# Refining a nanobody against VF530

The target is the DNA-binding protein VF530 from an unclassified Pseudoalteromonas, possibly just one domain of it: MSAKEIYQNNPLQGVKLETILNELVDHFGWEILHAYLQINCFKKNPSILSSLKFLRKTQWAKEKIESFYMYKLLGYPKADDEQFQLPPRDRVVPSHHKARGPANLSLDDAQKLQEKKSKVARRFNSTPDNPWGQ

The starting nanobody is: QVQLVESGGGLVQPGGSLRLSCAASGFTLYYYDLYWVRQAPGKGPEWLSHMESMSDTAKYTDSVKGRFTISRDNAKNTLYLQMNSLKPDDTAVYYCVAVVFRDGLLEYWGQGTQVTVSS

Predicted starting complex, target first:
Amino acid sequence: MSAKEIYQNNPLQGVKLETILNELVDHFGWEILHAYLQINCFKKNPSILSSLKFLRKTQWAKEKIESFYMYKLLGYPKADDEQFQLPPRDRVVPSHHKARGPANLSLDDAQKLQEKKSKVARRFNSTPDNPWGQ
Amino acid sequence: QVQLVESGGGLVQPGGSLRLSCAASGFTLYYYDLYWVRQAPGKGPEWLSHMESMSDTAKYTDSVKGRFTISRDNAKNTLYLQMNSLKPDDTAVYYCVAVVFRDGLLEYWGQGTQVTVSS
């Protein structure tokens, strides 16, 4: 029984960073991408060229867009806990995982995510909200 | 087995410096939101600093801004808190906390390390 019968090729395999960025921008636009990913060069005067220069130098940003591409644009099920510990391109993907198509995302959804993160920080204080936790 | 282990606490004079370390095993810190939290005797817990998952972005509460610096060494899977210009009010147990939202909220806490700032 081959590994192909249990696992599939990682959907990111052979996909260039430029292709990922172009497809994400074409589908979601810069505003949605910035709201979710919090990558500064997506905010003010963004362009494919300037963003690629930043991404090629910045591993964390690269991984953010790779993860977003796989799980939000292609719509694969989330990685299991073991695979979550690996860079997106290094994850082993079960053959039964299927691309479910692009998520329907909004600025409101991004705001709700930021609110969840802020609630974690607020739990540790007895005073009003931390102004930096949003 | 998931574990966070803080170290580097101790007794220091006012104006002194300490660097706290938080070594993680069983998971990769990089993919978690990371916090330093302290608790002084008789007080509730206070968050001090936050490093966002998959990011170098750091935030600080007002009382430590400019004095404390959070950092992460991904190769060592270790979080740090550099504490400068320490004051008696900084005396507390310091915890590192790793947080992720996947199938609900998951939180991992270290055991804490004591920092005492006294003459």

The site on the target includes helical Trp60 and Glu63, a stretch from Lys78 to Leu86, and a helix bearing Val120, Arg123 and Phe124. Residues are numbered sequentially along each chain, without an antibody numbering scheme. All structures and binding outcomes here come from computation, not measurement. Each candidate is compared with the parent sequence, the best design so far.

## Tyrosine in place of Thr28

Problem: How does a large aromatic fare at this CDR1 position?

Solution: The candidate is predicted to bind worse and is set aside. Thr28 packs against and hydrogen-bonds to the target's Gln85. Tyrosine yields no reliable pose, so crowding is only a possible explanation.

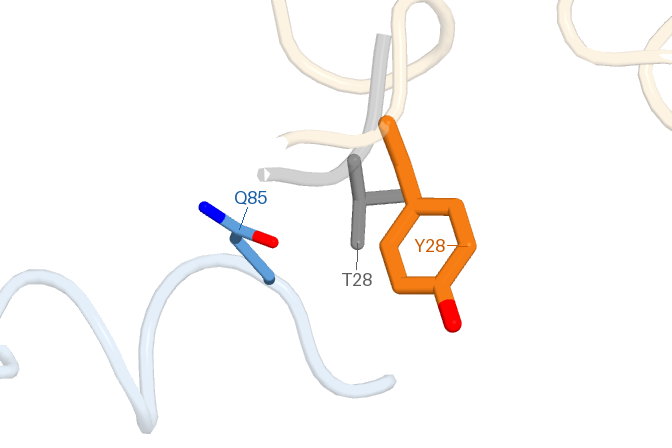
Tyrosine in place of Thr28 beside Gln85, with the old side chain gray, the new one orange and target residues blue. Here and below, any dashes link polar atoms that lie close in one sampled model; the text counts only contacts that most of the models share.

## Arginine in place of Leu106

Problem: What does a positive charge do here in CDR3?

Solution: This swap is expected to enhance affinity, and it is kept. Leucine has no steady target contact, whereas the longer arginine forms a salt bridge with the target's Asp81, the likely source of the gain.

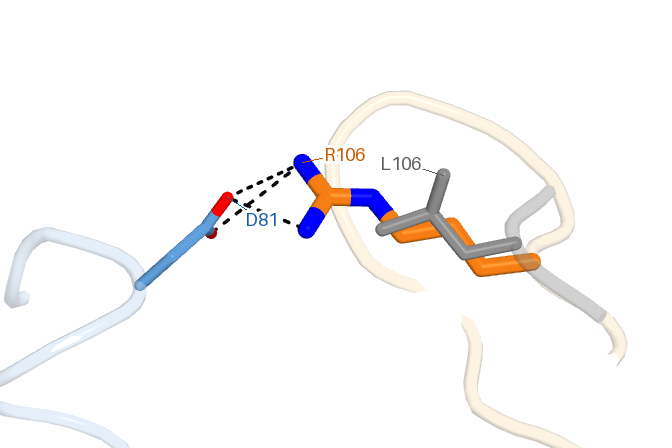
Arginine in place of Leu106, with the target's Asp81.

## Leucine in place of Tyr32

Problem: Can an aliphatic side chain replace this CDR1 ring?

Solution: The candidate is predicted to bind far worse and is dropped. Tyr32 packs on the target's Phe84 and hydrogen-bonds to Gln85. Leucine gives no trustworthy pose, perhaps because it lacks both ring and hydroxyl.

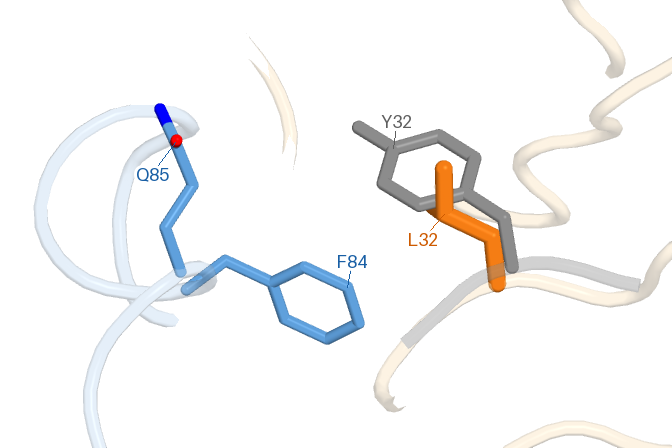
Leucine in place of Tyr32, with the target's Phe84 and Gln85.

## Arginine in place of Tyr31

Problem: What follows when this CDR1 aromatic becomes charged?

Solution: The swap is expected to enhance affinity and joins the parent sequence. Tyrosine hydrogen-bonds to the target's Glu63 and packs on Phe84, Gln85 and Leu86. Arginine forms a salt bridge with Glu63, still packs on Phe84 and Gln85, and hydrogen-bonds to the backbone from Phe84 to Leu86. These bonds apparently outweigh repulsion from the target's nearby Arg91.

Alongside, binder Tyr30 shifts its hydrogen bond from the target's Trp60 backbone to Glu63, and binder Met54 gains contact with Trp60.

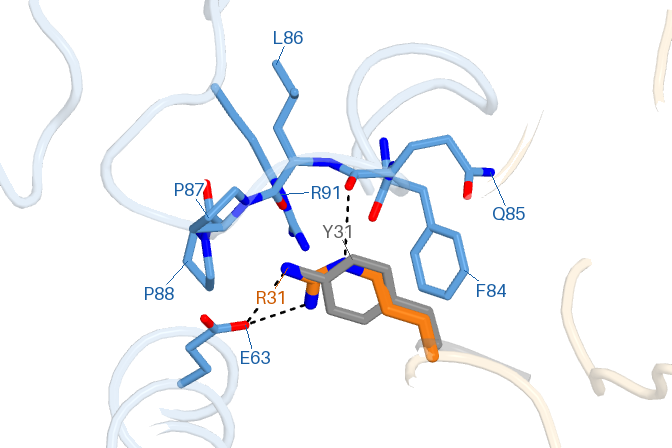
Arginine in place of Tyr31, with target residues including Glu63, Phe84, Gln85, Leu86 and Arg91.

## Tyrosine in place of Arg31, threonine in place of Ala58

Problem: How do these CDR1 and CDR2 swaps fare together?

Solution: The pair is expected to reduce affinity, so neither is kept. Position 31 loses its salt bridge and backbone hydrogen bonds, and the contacts gained by binder Tyr30 and Met54 disappear. Neither residue at 58 steadily touches the target. The previous candidate, which isolates position 31, points to losing arginine as the likely cause.

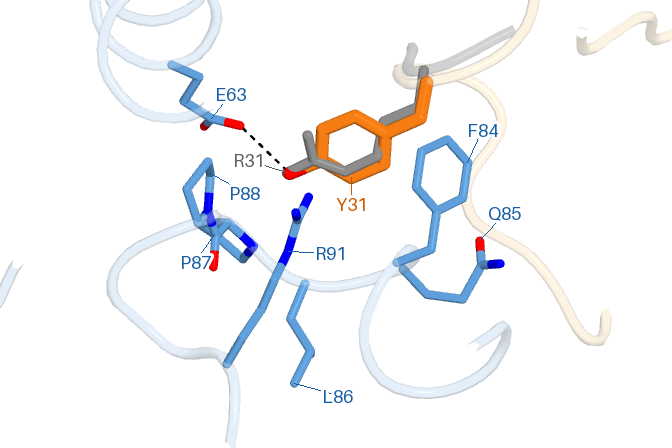
Tyrosine in place of Arg31, with target residues including Glu63, Phe84, Gln85, Leu86 and Arg91.

## Threonine in place of Val99

Problem: What does a similarly shaped but polar residue do in CDR3?

Solution: This candidate is predicted to bind better and becomes the parent sequence. Valine packs on the target's Val120, while threonine only grazes Val120 and Phe124. Binder Trp47 also loses contact with the target's Ala121. These contacts do not explain the gain.

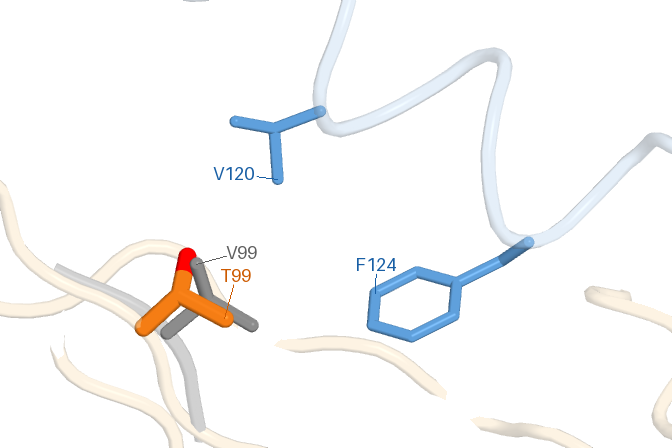
Threonine in place of Val99, with the target's Val120 and Phe124.

## Isoleucine in place of Leu105

Problem: Does moving a branch matter in this CDR3 side chain?

Solution: The swap is expected to reduce affinity sharply and is discarded. Both isomers pack on the target's Val120, but binder Tyr30 loses packing on Glu63, and binder Met54 and Asp56 lose contact with Trp60. Branching nearer the backbone may alter how the nanobody sits, though the local contact offers no explanation.

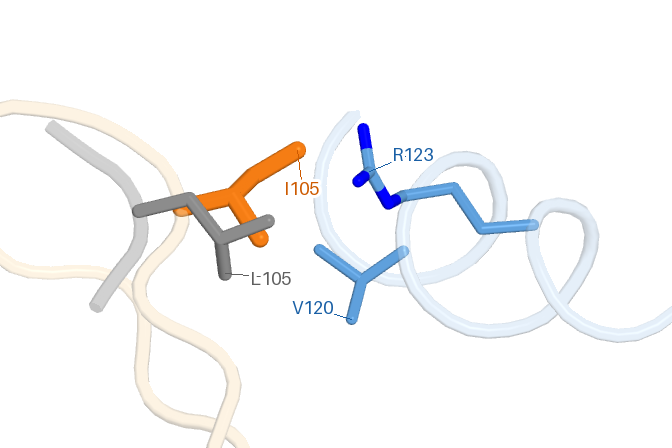
Isoleucine in place of Leu105, with the target's Val120 and Arg123.

## Proline in place of Thr99

Problem: What happens when the CDR3 backbone is constrained here?

Solution: The candidate is predicted to bind much worse, and threonine stays. Its light contact with the target's Val120 and Phe124 vanishes and the pose shifts, breaking hydrogen bonds from binder Thr28 to Gln85 and binder Arg31 to Phe84. Proline, rigid and lacking an amide hydrogen, plausibly distorts a loop that accommodates valine or threonine.

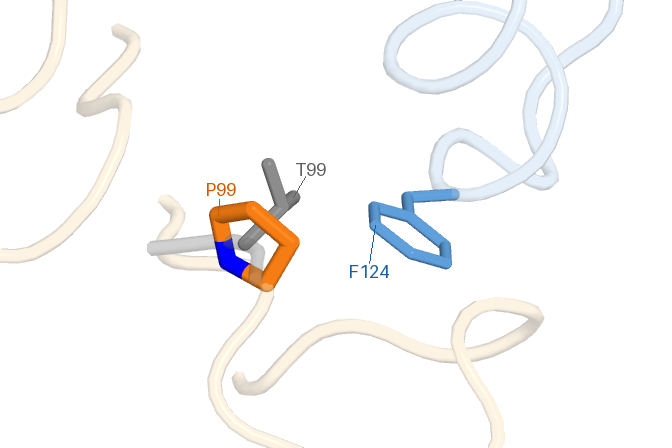
Proline in place of Thr99 near the target's Phe124, with the old binder laid onto the new pose.

## Tryptophan in place of Arg102

Problem: Can a broad ring substitute for this CDR3 charge?

Solution: A large drop in affinity is expected, so arginine remains. It forms a salt bridge with the target's Asp81, hydrogen-bonds to the Ala79 and Asp80 backbone, and packs on Phe84. Tryptophan, which cannot supply the charge, produces no dependable pose.

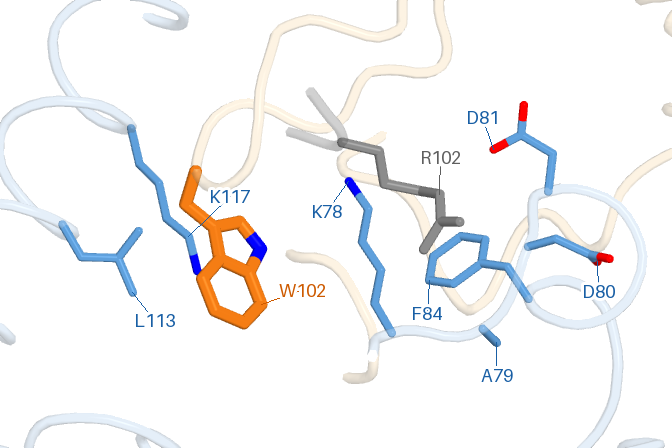
Tryptophan in place of Arg102, laid onto the earlier pose, with target residues including Ala79, Asp80, Asp81 and Phe84.

## Glycine in place of Arg102

Problem: What if this position has no side chain?

Solution: This candidate is also predicted to bind far worse and is dropped, again without a credible pose. Since both large and tiny replacements fare badly, arginine's charge and hydrogen bonding probably matter more than size alone.

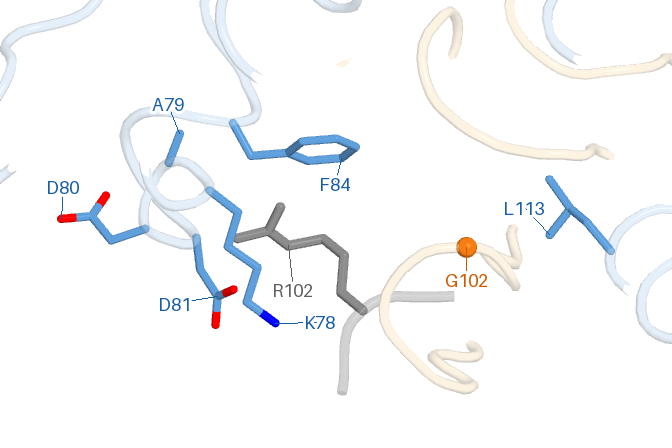
Glycine in place of Arg102, laid onto the earlier pose, with target residues including Ala79, Asp80, Asp81 and Phe84.

## Leucine in place of Tyr30, threonine in place of Ala58

Problem: What comes of combining these CDR1 and CDR2 swaps?

Solution: Together they are expected to enhance affinity, and both carry forward. Tyr30 packs on the target's Trp60 and Glu63 and hydrogen-bonds to Glu63; leucine retains only the Trp60 packing. Position 58 still has no steady target contact. The contacts leave the gain unexplained, and neither swap can be credited alone.

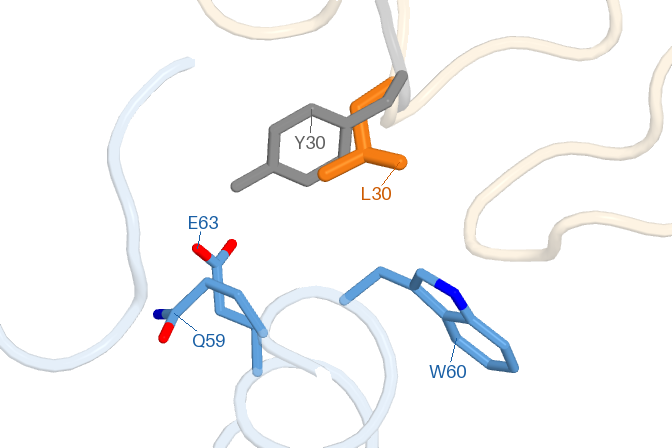
Leucine in place of Tyr30, with the target's Gln59, Trp60 and Glu63.

## Leucine in place of Tyr35

Problem: How much does this CDR1 ring contribute?

Solution: Predicted binding is about the same, so the parent sequence stands. Tyrosine packs on the target's Ala121 and Phe124. Leucine makes no lasting contact, and binder Val97 also loses Phe124, suggesting that this packing is dispensable.

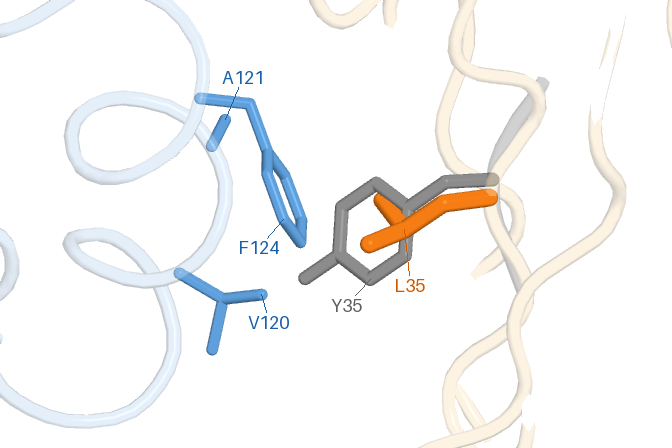
Leucine in place of Tyr35, with the target's Val120, Ala121 and Phe124.

## Isoleucine in place of Leu30

Problem: Does branching matter at this CDR1 position?

Solution: Affinity is expected to change little, and leucine stays. Both isomers pack on the target's Trp60, whose broad ring seems to accept either shape.

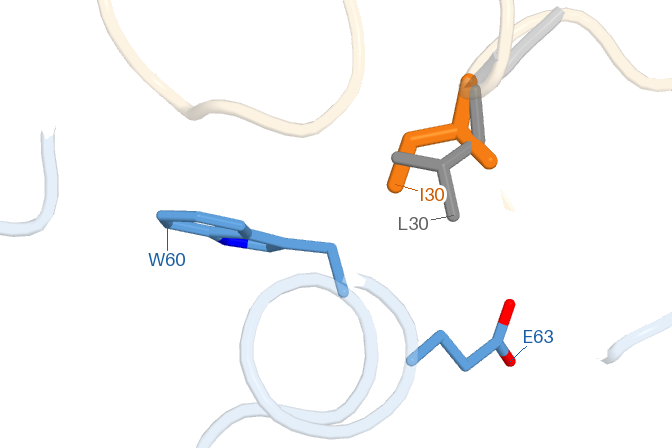
Isoleucine in place of Leu30, with the target's Trp60 and Glu63.

## Leucine in place of Phe101

Problem: How does a smaller hydrophobe fare here in CDR3?

Solution: The candidate is predicted to bind about equally well and is not adopted. Phenylalanine packs on the target's Lys116, Lys117 and Val120, leucine only on Lys116. Binder Val37 also loses packing on Phe124, and binder Trp47 its hydrogen bond to Asn125. The ring's wider reach appears optional.

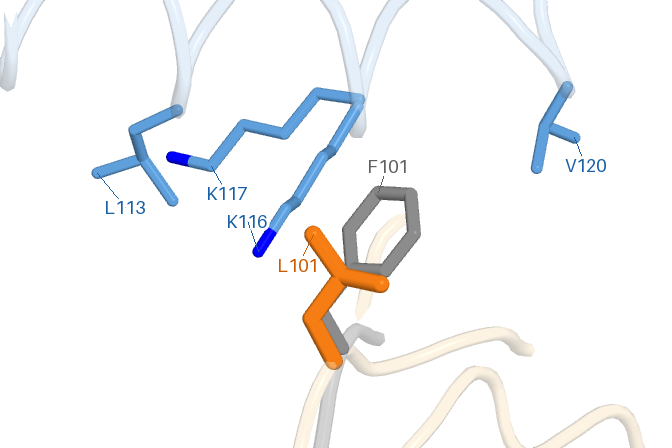
Leucine in place of Phe101, with the target's Leu113, Lys116, Lys117 and Val120.

## Histidine in place of Tyr35

Problem: What does a smaller, polar ring do in this CDR1 position?

Solution: Expected affinity is essentially unchanged, and tyrosine remains. Histidine keeps contact with the target's Phe124 but loses Ala121. Together with the leucine result, this suggests a tolerant position.

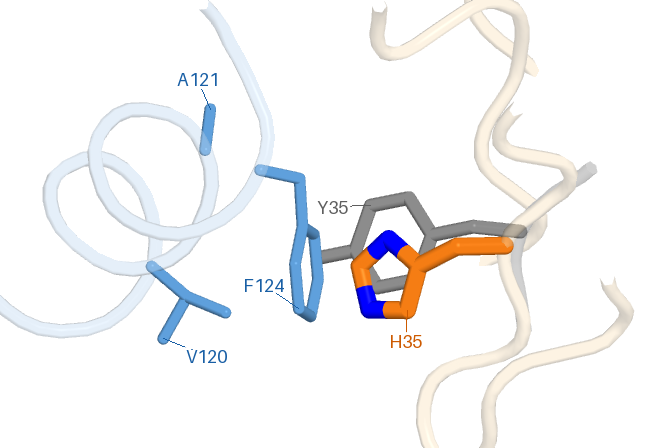
Histidine in place of Tyr35, with the target's Val120, Ala121 and Phe124.

## What VF530 wants from a binder

The best design carries Leu30, Arg31, Thr58, Thr99 and Arg106, has a confidently modelled interface, and is predicted to bind far better than the start: QVQLVESGGGLVQPGGSLRLSCAASGFTLLRYDLYWVRQAPGKGPEWLSHMESMSDTTKYTDSVKGRFTISRDNAKNTLYLQMNSLKPDDTAVYYCVATVFRDGLREYWGQGTQVTVSS

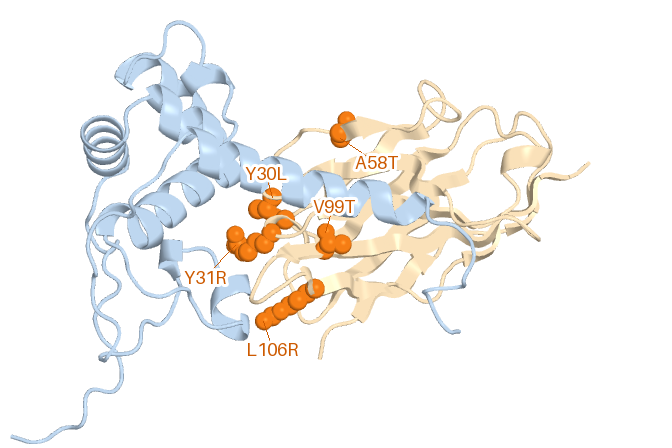
The final complex, with the target pale blue, the binder pale orange and side chains that differ from the start as orange spheres.

The predictions favor arginines that meet the target's acidic side chains: binder Arg31 at Glu63, and binder Arg102 and Arg106 at Asp81. Arg31 and Arg102 also hydrogen-bond to target backbone. Around the target's Phe84 and Gln85, they favor keeping the binder's small, polar Thr28 and aromatic Tyr32. Near the target's Val120, they prefer leucine at binder position 105 and threonine at 99.

Binder position 30 accepts leucine or isoleucine against Trp60, and positions 35 and 101 tolerate the smaller residues tried. Framework Val37, Trp47 and Trp109 pack on the target's Phe124, while binder Asp103 and Glu107 pair with Lys78 and Arg123, though none of these is tested by a swap.

The predictions argue against tyrosine at 28, leucine at 32, proline at 99, tryptophan or glycine at 102, and even the seemingly mild isoleucine at 105.